Mutating a minibinder against a bacterial DUF4102 protein

The target is a bacterial DUF4102 domain-containing protein.

Target sequence: MPLSDTSIRNAKSPEKPIKLADGGGLYLLLKPNGAKWWRLDYRFAGKRKTLSMGVYPEVGLKAARDKRDEAKRLLTDGIDPGENRKIQKAARTERAENRLHIYWIS

Starting binder sequence: NNNAGLSPAARITRNMRQIRQMARSFLNRVFDAHERLGERRSLRSIKSEFLSMARAEFGVPDEDDVEQALDMDSDAFLDVLDEVLAARQ

Folding the sequences together gives this model.
């Protein structure tokens, strides 16, 4: 059964970590310390993989589902969402370095 | 700042906000030092010092929490960097 905002907000900390599934490989990992981490389980090139999708409530249910749907679109196109994330982070870091360099010489 | 009355989830959420506030304060100090003293630092050095400060402030959380927080800290740090640089134009 898919998650709801109410069920997530009201979930109590378990004694052991539990997964609260939303469907399509997306789940909320509920930790004893109260942390609620979004994770996506998926397969790529015959291997099982897991991708972190953020922390509840900073990343809400709708945002987590949007991230899952984006990852699924990449999978349909033959792109590993995990590798795509690494590429995007590297590009973002390069842009930040360029902006910092401009600041230093201005 | 007092954790005694907060649920575990509220403490984690507060820590994420605190990380962003720390980054803003830290980056402003770095850029102020540049403006006053001409000090220049690489992005890697700035990020490394910030991550060290954040870990010292919040300790070592659960293994999964550390992995997720480090991923979020990197994104949050770059977001704050963009904000601070834009404000100093």
């Amino acid at each position: 059964m898919p998650l709801s905002d109410t069920s997530i907000r009201n979930a109590k900390s378990p004694e052991k970590p539990i997964k609260l599934a939303d469907g399509g490989g997306l789940y909320l990992l509920l930790k004893p310390n109260g942390a609620k981490w979004w994770r996506l389980d998926y397969r790529f090139a015959g291997k099982r993989k897991t991708l972190s999708m953020g922390v509840y409530p900073e990343v809400g249910l709708k945002a987590a589902r949007d991230k899952r749907d984006e990852a699924k679109r990449l999978l349909t196109d033959g792109i590993d969402p995990g590798e795509n994330r690494k590429i995007q982070k590297a590009a973002r870091t390069e842009r930040a370095e360029n902006r910092l360099h401009i600041y230093w010489i201005s | 700042n007092n954790n005694a009355g907060l649920s575990p989830a509220a403490r984690i959420t507060r820590n994420m906000r605190q990380i962003r506030q720390m980054a803003r304060s830290f980056l402003n100090r770095v850029f102020d030092a540049h403006e006053r003293l001409g000090e220049r630092r690489s992005l890697r050095s700035i990020k490394s010092e910030f991550l060290s400060m954040a870990r010292a402030e919040f300790g070592v959380p659960d293994e999964d929490d550390v992995e997720q927080a480090l991923d979020m800290d990197s994104d949050a740090f770059l977001d704050v960097l963009d904000e601070v640089l834009a404000a100093r134009q």

Every complex described here is a computed model, and every binding outcome is a prediction drawn from it.

Q: In the starting binder, His34 in helix 1 rests against the target's Tyr103 and Trp104, while loop residue Arg40 touches Trp104 and hydrogen-bonds to its backbone. What do H34F and R40P do?

A: Predicted affinity is far lower, so the starting binder remains the parent, the design to beat. The variant cannot be placed reliably, though proline's inability to donate a hydrogen bond may contribute.

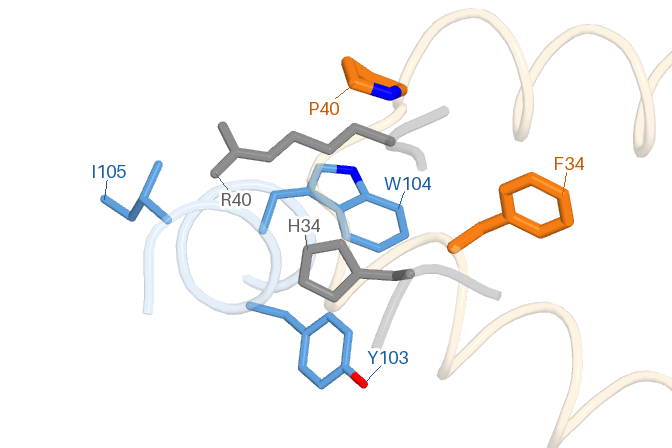
H34F and R40P overlaid on the parent's pose near target Tyr103, Trp104 and Ile105, with old side chains gray, new ones orange and target residues blue. The close-ups each come from a single predicted structure, whose polar contacts are dashed; the description keeps to bonds found in a majority of the models.

Q: What if R40P is paired with R55M, at a helix 2 position with no lasting target contact?

A: This too is a far poorer predicted binder, without a dependable pose. Suspicion falls on the shared R40P, although neither step isolates it.

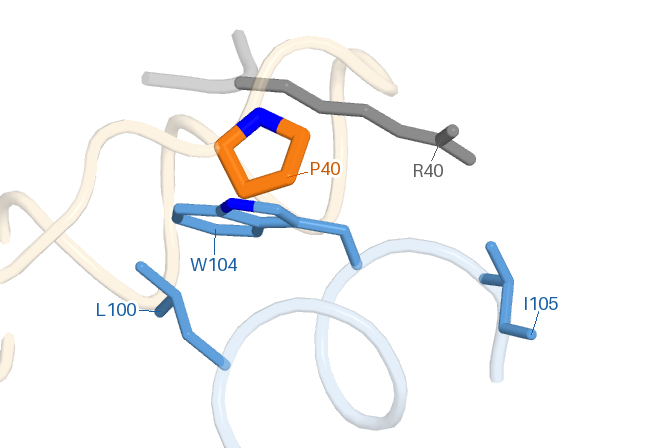
R40P overlaid on the parent's pose beside target Leu100, Trp104 and Ile105.

Q: Binder Pro8 in helix 1 touches target Asn33, and Gln68 in helix 3 meets target Trp37 and Ser52. How do P8Y and Q68W fare, with H34L beside target Tyr103 and Trp104?

A: They are predicted to impair binding severely. No trustworthy pose emerges, so crowding by the larger rings is only a guess.

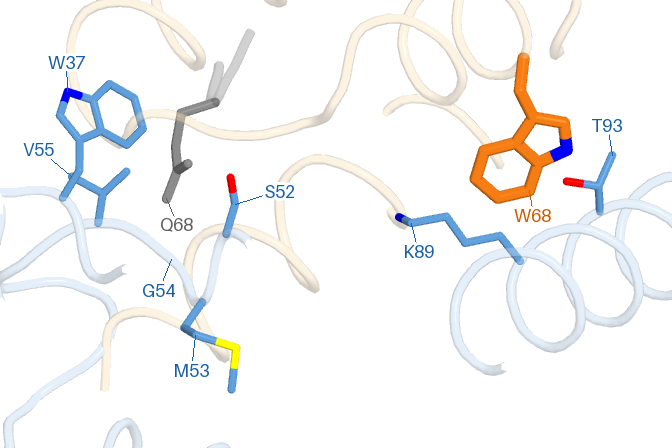
Q68W overlaid on the parent's pose near target Trp37, Ser52 and Gly54.

Q: Binder Glu35 in helix 1 hydrogen-bonds to target Tyr103, and loop residue Asp62 forms a salt bridge with target Lys31. What follows from E35L and D62E?

A: Predicted affinity is much lower, and the placement is uncertain. Leucine cannot make that hydrogen bond, and the longer glutamate may misplace its charge.

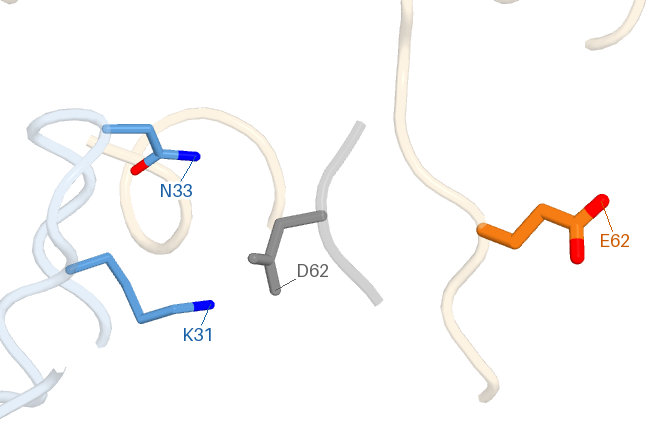
D62E overlaid on the parent's pose beside target Lys31 and Asn33.

Q: In binder helix 1, Ala9 grazes target Asn33 and Gly34, while Phe31 lies against target Leu100, Tyr103 and Trp104. What about A9L with F31I?

A: The variant is a better predicted binder and becomes the parent. Leu9 finds no stable partner and Ile31 keeps only Tyr103, while binder Arg40 gains target Ile105. These contacts do not readily explain the improvement.

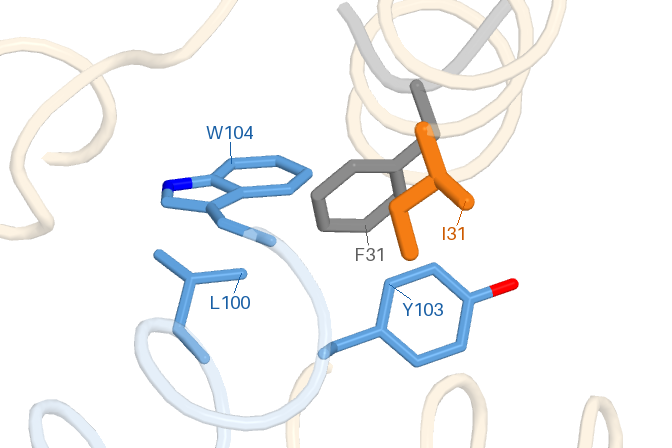
F31I beside target Leu100, Tyr103 and Trp104.

Q: Binder loop residue Ser42 brushes target Leu100, and Leu85 in helix 3 contacts target Arg99 and Tyr103. What do S42T and L85M bring?

A: Predicted affinity is lower. Thr42 also skims target Glu97 and Met85 adds Leu100, but binder Gln68 and Met72 lose target Ser52 and Trp37, respectively. Those distant losses may outweigh the local gains.

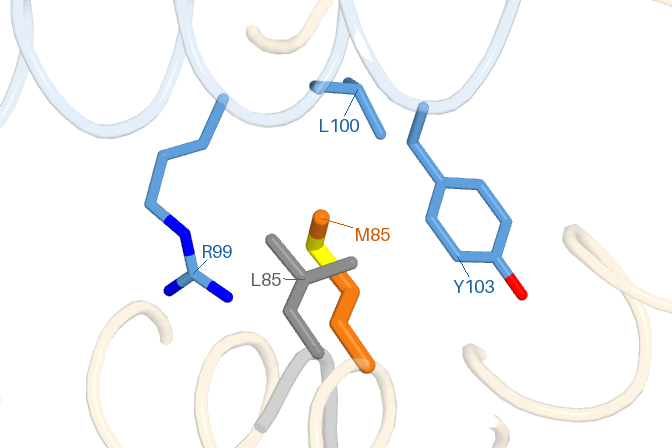
L85M beside target Arg99, Leu100 and Tyr103.

Q: In binder helix 1, Arg20 pairs with target Glu58 and Val30 touches target Trp104. Asp65 in helix 3 pairs with target Lys31 and hydrogen-bonds to target Trp37. How do R20N, V30M and D65L fare?

A: They give a far poorer predicted binder with no reliable placement. Removing charges from both salt bridges is a plausible cause.

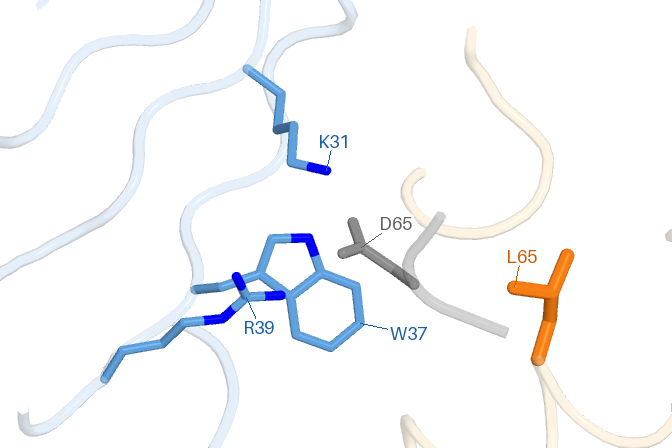
D65L overlaid on the parent's pose near target Lys31, Trp37 and Arg39.

Q: Binder Met16 in helix 1 touches target Glu58. In helix 3, Leu78 touches target Arg92, and Gln68 hydrogen-bonds to target Arg39 beside Trp37 and Ser52. What comes of M16A, Q68K and L78M?

A: Predicted affinity is much lower. The pose is unresolved, but lysine would probably be repelled by Arg39, and alanine offers less surface for packing.

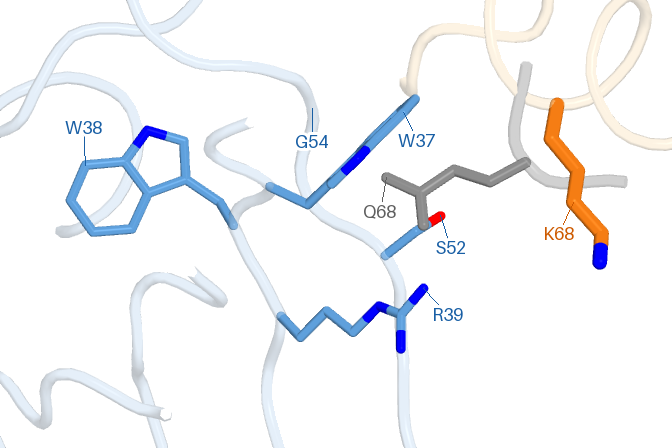
Q68K overlaid on the parent's pose near target Trp37, Arg39 and Ser52.

Q: In binder helix 3, Ala69 has no regular partner, while Asp75 forms a salt bridge with target Lys89. What happens with A69E and D75N?

A: The pair is predicted to impair binding. Glu69 reaches target Trp37 and binder Ile31 regains target Trp104, but Asn75 merely grazes target Arg92. The lost salt bridge probably costs more than this packing returns.

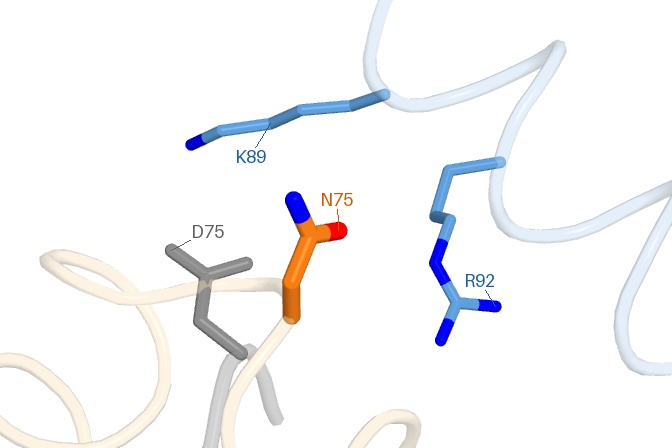
D75N beside target Lys89 and Arg92.

Q: Binder Leu9 has no stable contact, and Leu78 leans on target Arg92. What do L9D and L78F do?

A: Predicted affinity is far higher, and both mutations pass into the parent. Asp9 forms a salt bridge with target Lys36 and meets Tyr56 and Pro57, while Phe78 spans target Arg92, Thr93 and Ala96. The new charge pair and the broader packing may both help, even though binder Arg20 loses its bridge to target Glu58.

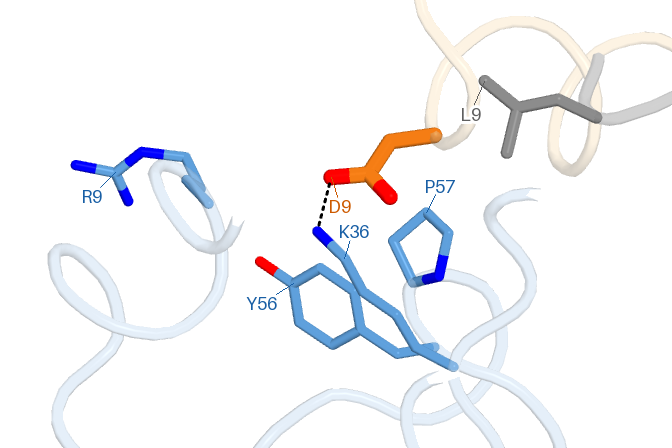
L9D near target Lys36, Tyr56 and Pro57, with the old binder overlaid on the new pose.

Q: Binder Ile12 in helix 1 sits against target Val55 and Pro57, and Arg88 in helix 3 just reaches target Tyr103. What about I12V with R88S?

A: The result is a far poorer predicted binder. Ser88 contacts Tyr103, but Val12 keeps only Pro57, and binder residues 62, 68 and 72 also shed contacts, suggesting a wider loosening.

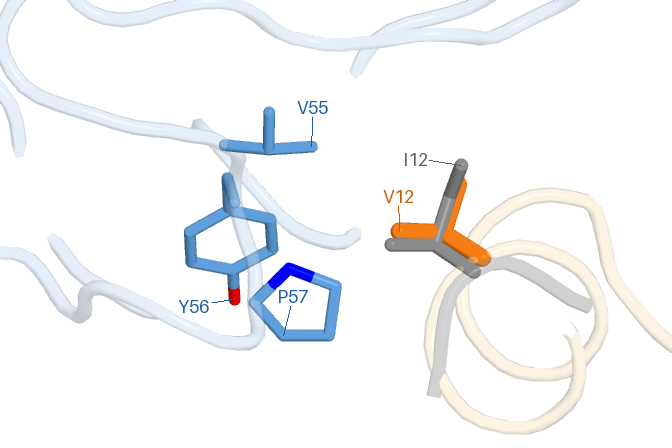
I12V beside target Val55, Tyr56 and Pro57.

Q: Binder Leu43 in helix 2 nestles against target Ala96, Glu97 and Leu100, and Asp75 pairs with target Lys89. How do L43Y and D75W fare?

A: They are predicted to impair binding greatly. Tyr43 trades Leu100 for target Thr93, and Trp75 gives up the salt bridge to rest on target Arg92. The binder shifts and loses contacts with target Trp37, perhaps to accommodate the bulkier rings.

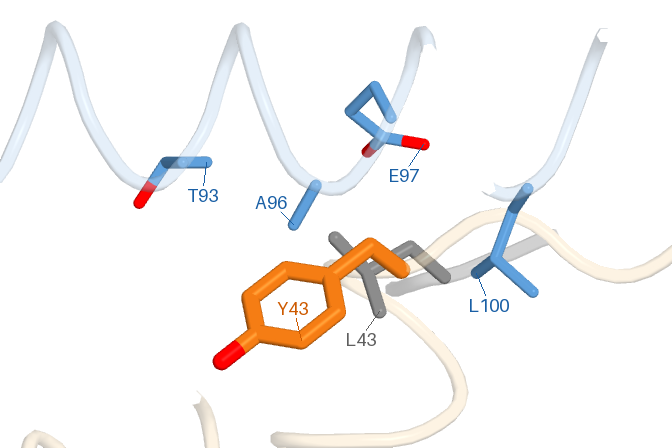
L43Y among target Thr93, Ala96, Glu97 and Leu100.

Q: In the binder's loops, Glu39 skims target Trp104, and Asp62 now hydrogen-bonds to target Asn33. What follows from E39Y and D62N?

A: Predicted affinity is far lower. Neither new residue holds a contact, and binder Asp65 loses its packing against target Trp37. The charge at position 62 may matter because target Lys31 lies nearby.

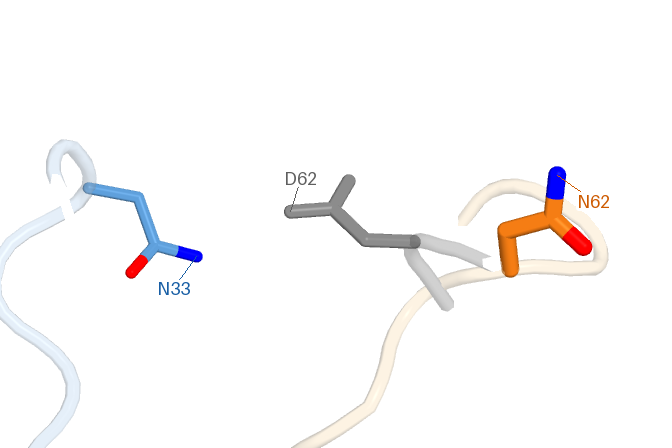
D62N beside target Asn33.

Q: Binder Ile12 touches target Val55 and Pro57, Ile31 now meets target Tyr103 and Trp104, and Arg44 in helix 2 has no consistent partner. What do I12T, I31F and R44S bring?

A: They are predicted to improve binding, and the variant becomes the parent. Thr12 keeps Pro57, Ser44 stays free, and the restored Phe31 adds target Leu100. Binder Asp62 and Asp65 gain salt bridges to target Lys31 and Arg39, respectively. These gains may all contribute, but Phe31 cannot be singled out, since its removal also accompanied an improvement.

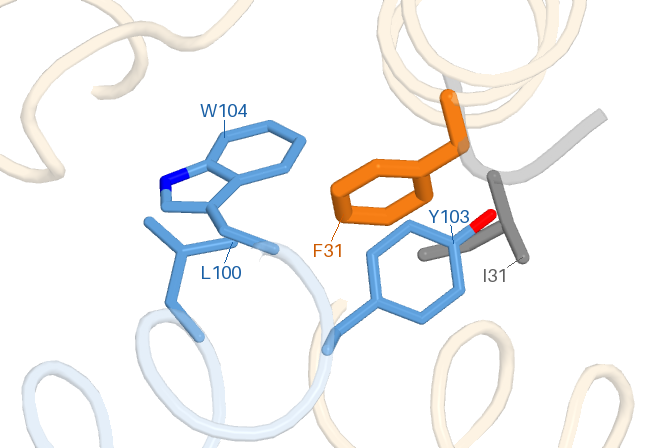
I31F beside target Leu100, Tyr103 and Trp104.

Q: Binder Arg40 still hydrogen-bonds to the backbone of target Trp104, and Phe78 covers target Arg92, Thr93 and Ala96. What happens with R40P and F78D?

A: This is a much poorer predicted binder. Pro40 touches Trp104 without the hydrogen bond, and Asp78 hardly reaches Arg92. A nearby opposite charge seems a poor substitute for the ring's packing, though proline may share the blame.

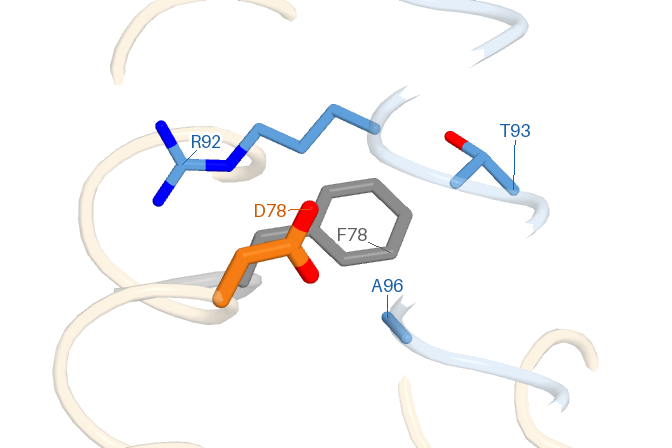
F78D beside target Arg92, Thr93 and Ala96.

Q: Binder His34 contacts target Tyr103 and Trp104, while Gln68 hydrogen-bonds to target Arg39 and the Gly54 backbone. What comes of H34M and Q68I?

A: Predicted affinity is far lower. Met34 keeps only Trp104, and binder Arg40 and Arg41 lose their hydrogen bonds to it. Ile68 still touches target Trp37 and Ser52 but lacks glutamine's amide, suggesting that packing alone is insufficient here.

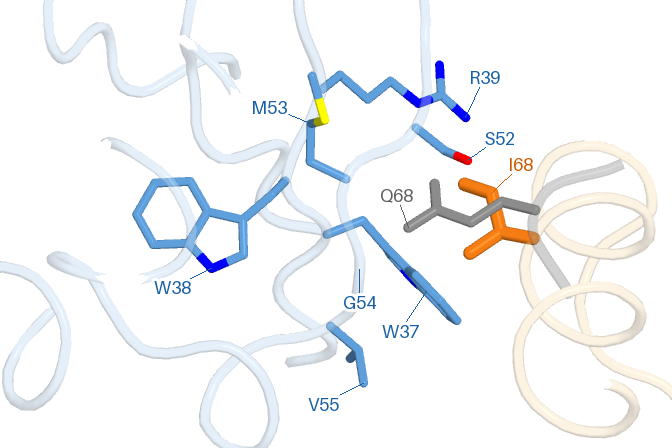
Q68I among target Trp37, Arg39, Ser52 and Gly54.

Q: Binder Pro8 now rests on target Gly34, and Thr12 on target Pro57. How do P8A and T12R fare?

A: They are predicted to impair binding. Ala8 keeps Gly34, while Arg12 leaves Pro57 to touch target Ala35 and hydrogen-bond to the Gly34 backbone. Arginine may be too long for the spot beside Pro57.

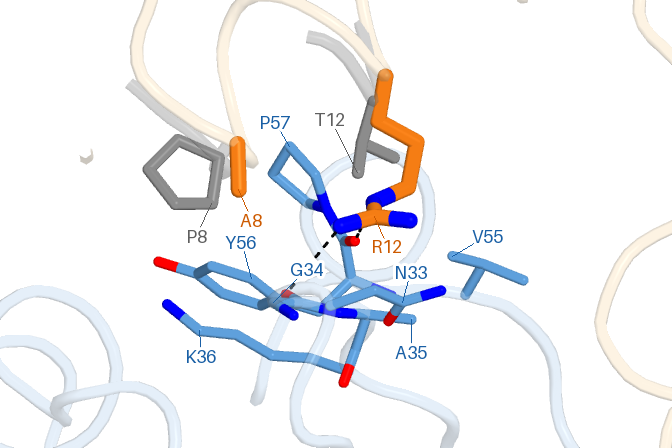
T12R and P8A near target Gly34, Ala35 and Pro57.

The best design is the parent produced by I12T, I31F and R44S, a far better predicted binder than the start. Its net mutations are A9D, I12T, R44S and L78F.

Final binder sequence: NNNAGLSPDARTTRNMRQIRQMARSFLNRVFDAHERLGERRSLSSIKSEFLSMARAEFGVPDEDDVEQALDMDSDAFFDVLDEVLAARQ

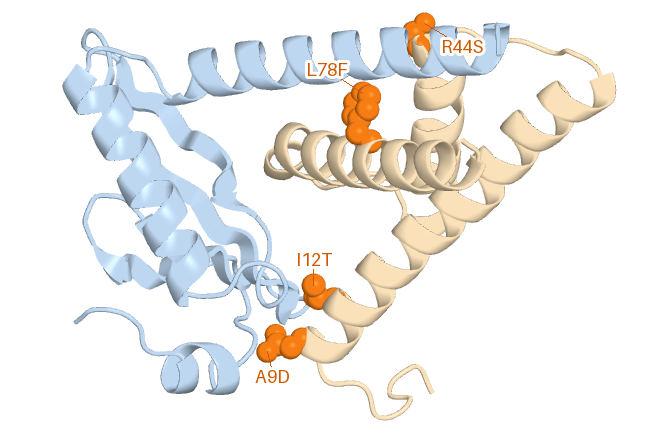
The final complex, with the target pale blue, the binder pale orange and side chains that differ from the start as orange spheres.

Because the mutations come in groups, preferences at single positions are inferences. The predictions favor binder acids facing the target's basic residues: Asp9 at Lys36, Asp62 and Asp65 around Lys31 and Arg39, and Asp75 at Lys89. The untested binder residues Asp71, Asp79 and Asp82 extend this pattern along target Lys89, Arg92 and Arg99.

They also favor hydrophobic packing along the target's helical stretch from Arg92 to Trp104, supplied by binder Phe78, Leu43, Leu85 and phenylalanine or isoleucine at 31. Binder His34, Glu35 and Arg40 provide packing and hydrogen bonds around target Tyr103 and Trp104, Gln68 offers an amide to the target's strands, and threonine or isoleucine at 12 suits target Pro57.

The predictions disfavor variants with proline at binder position 40, neutral residues at 62, 65 or 75, replacements for His34 or Gln68, valine or arginine at 12, tyrosine at 43, or aspartate in place of the ring at 78.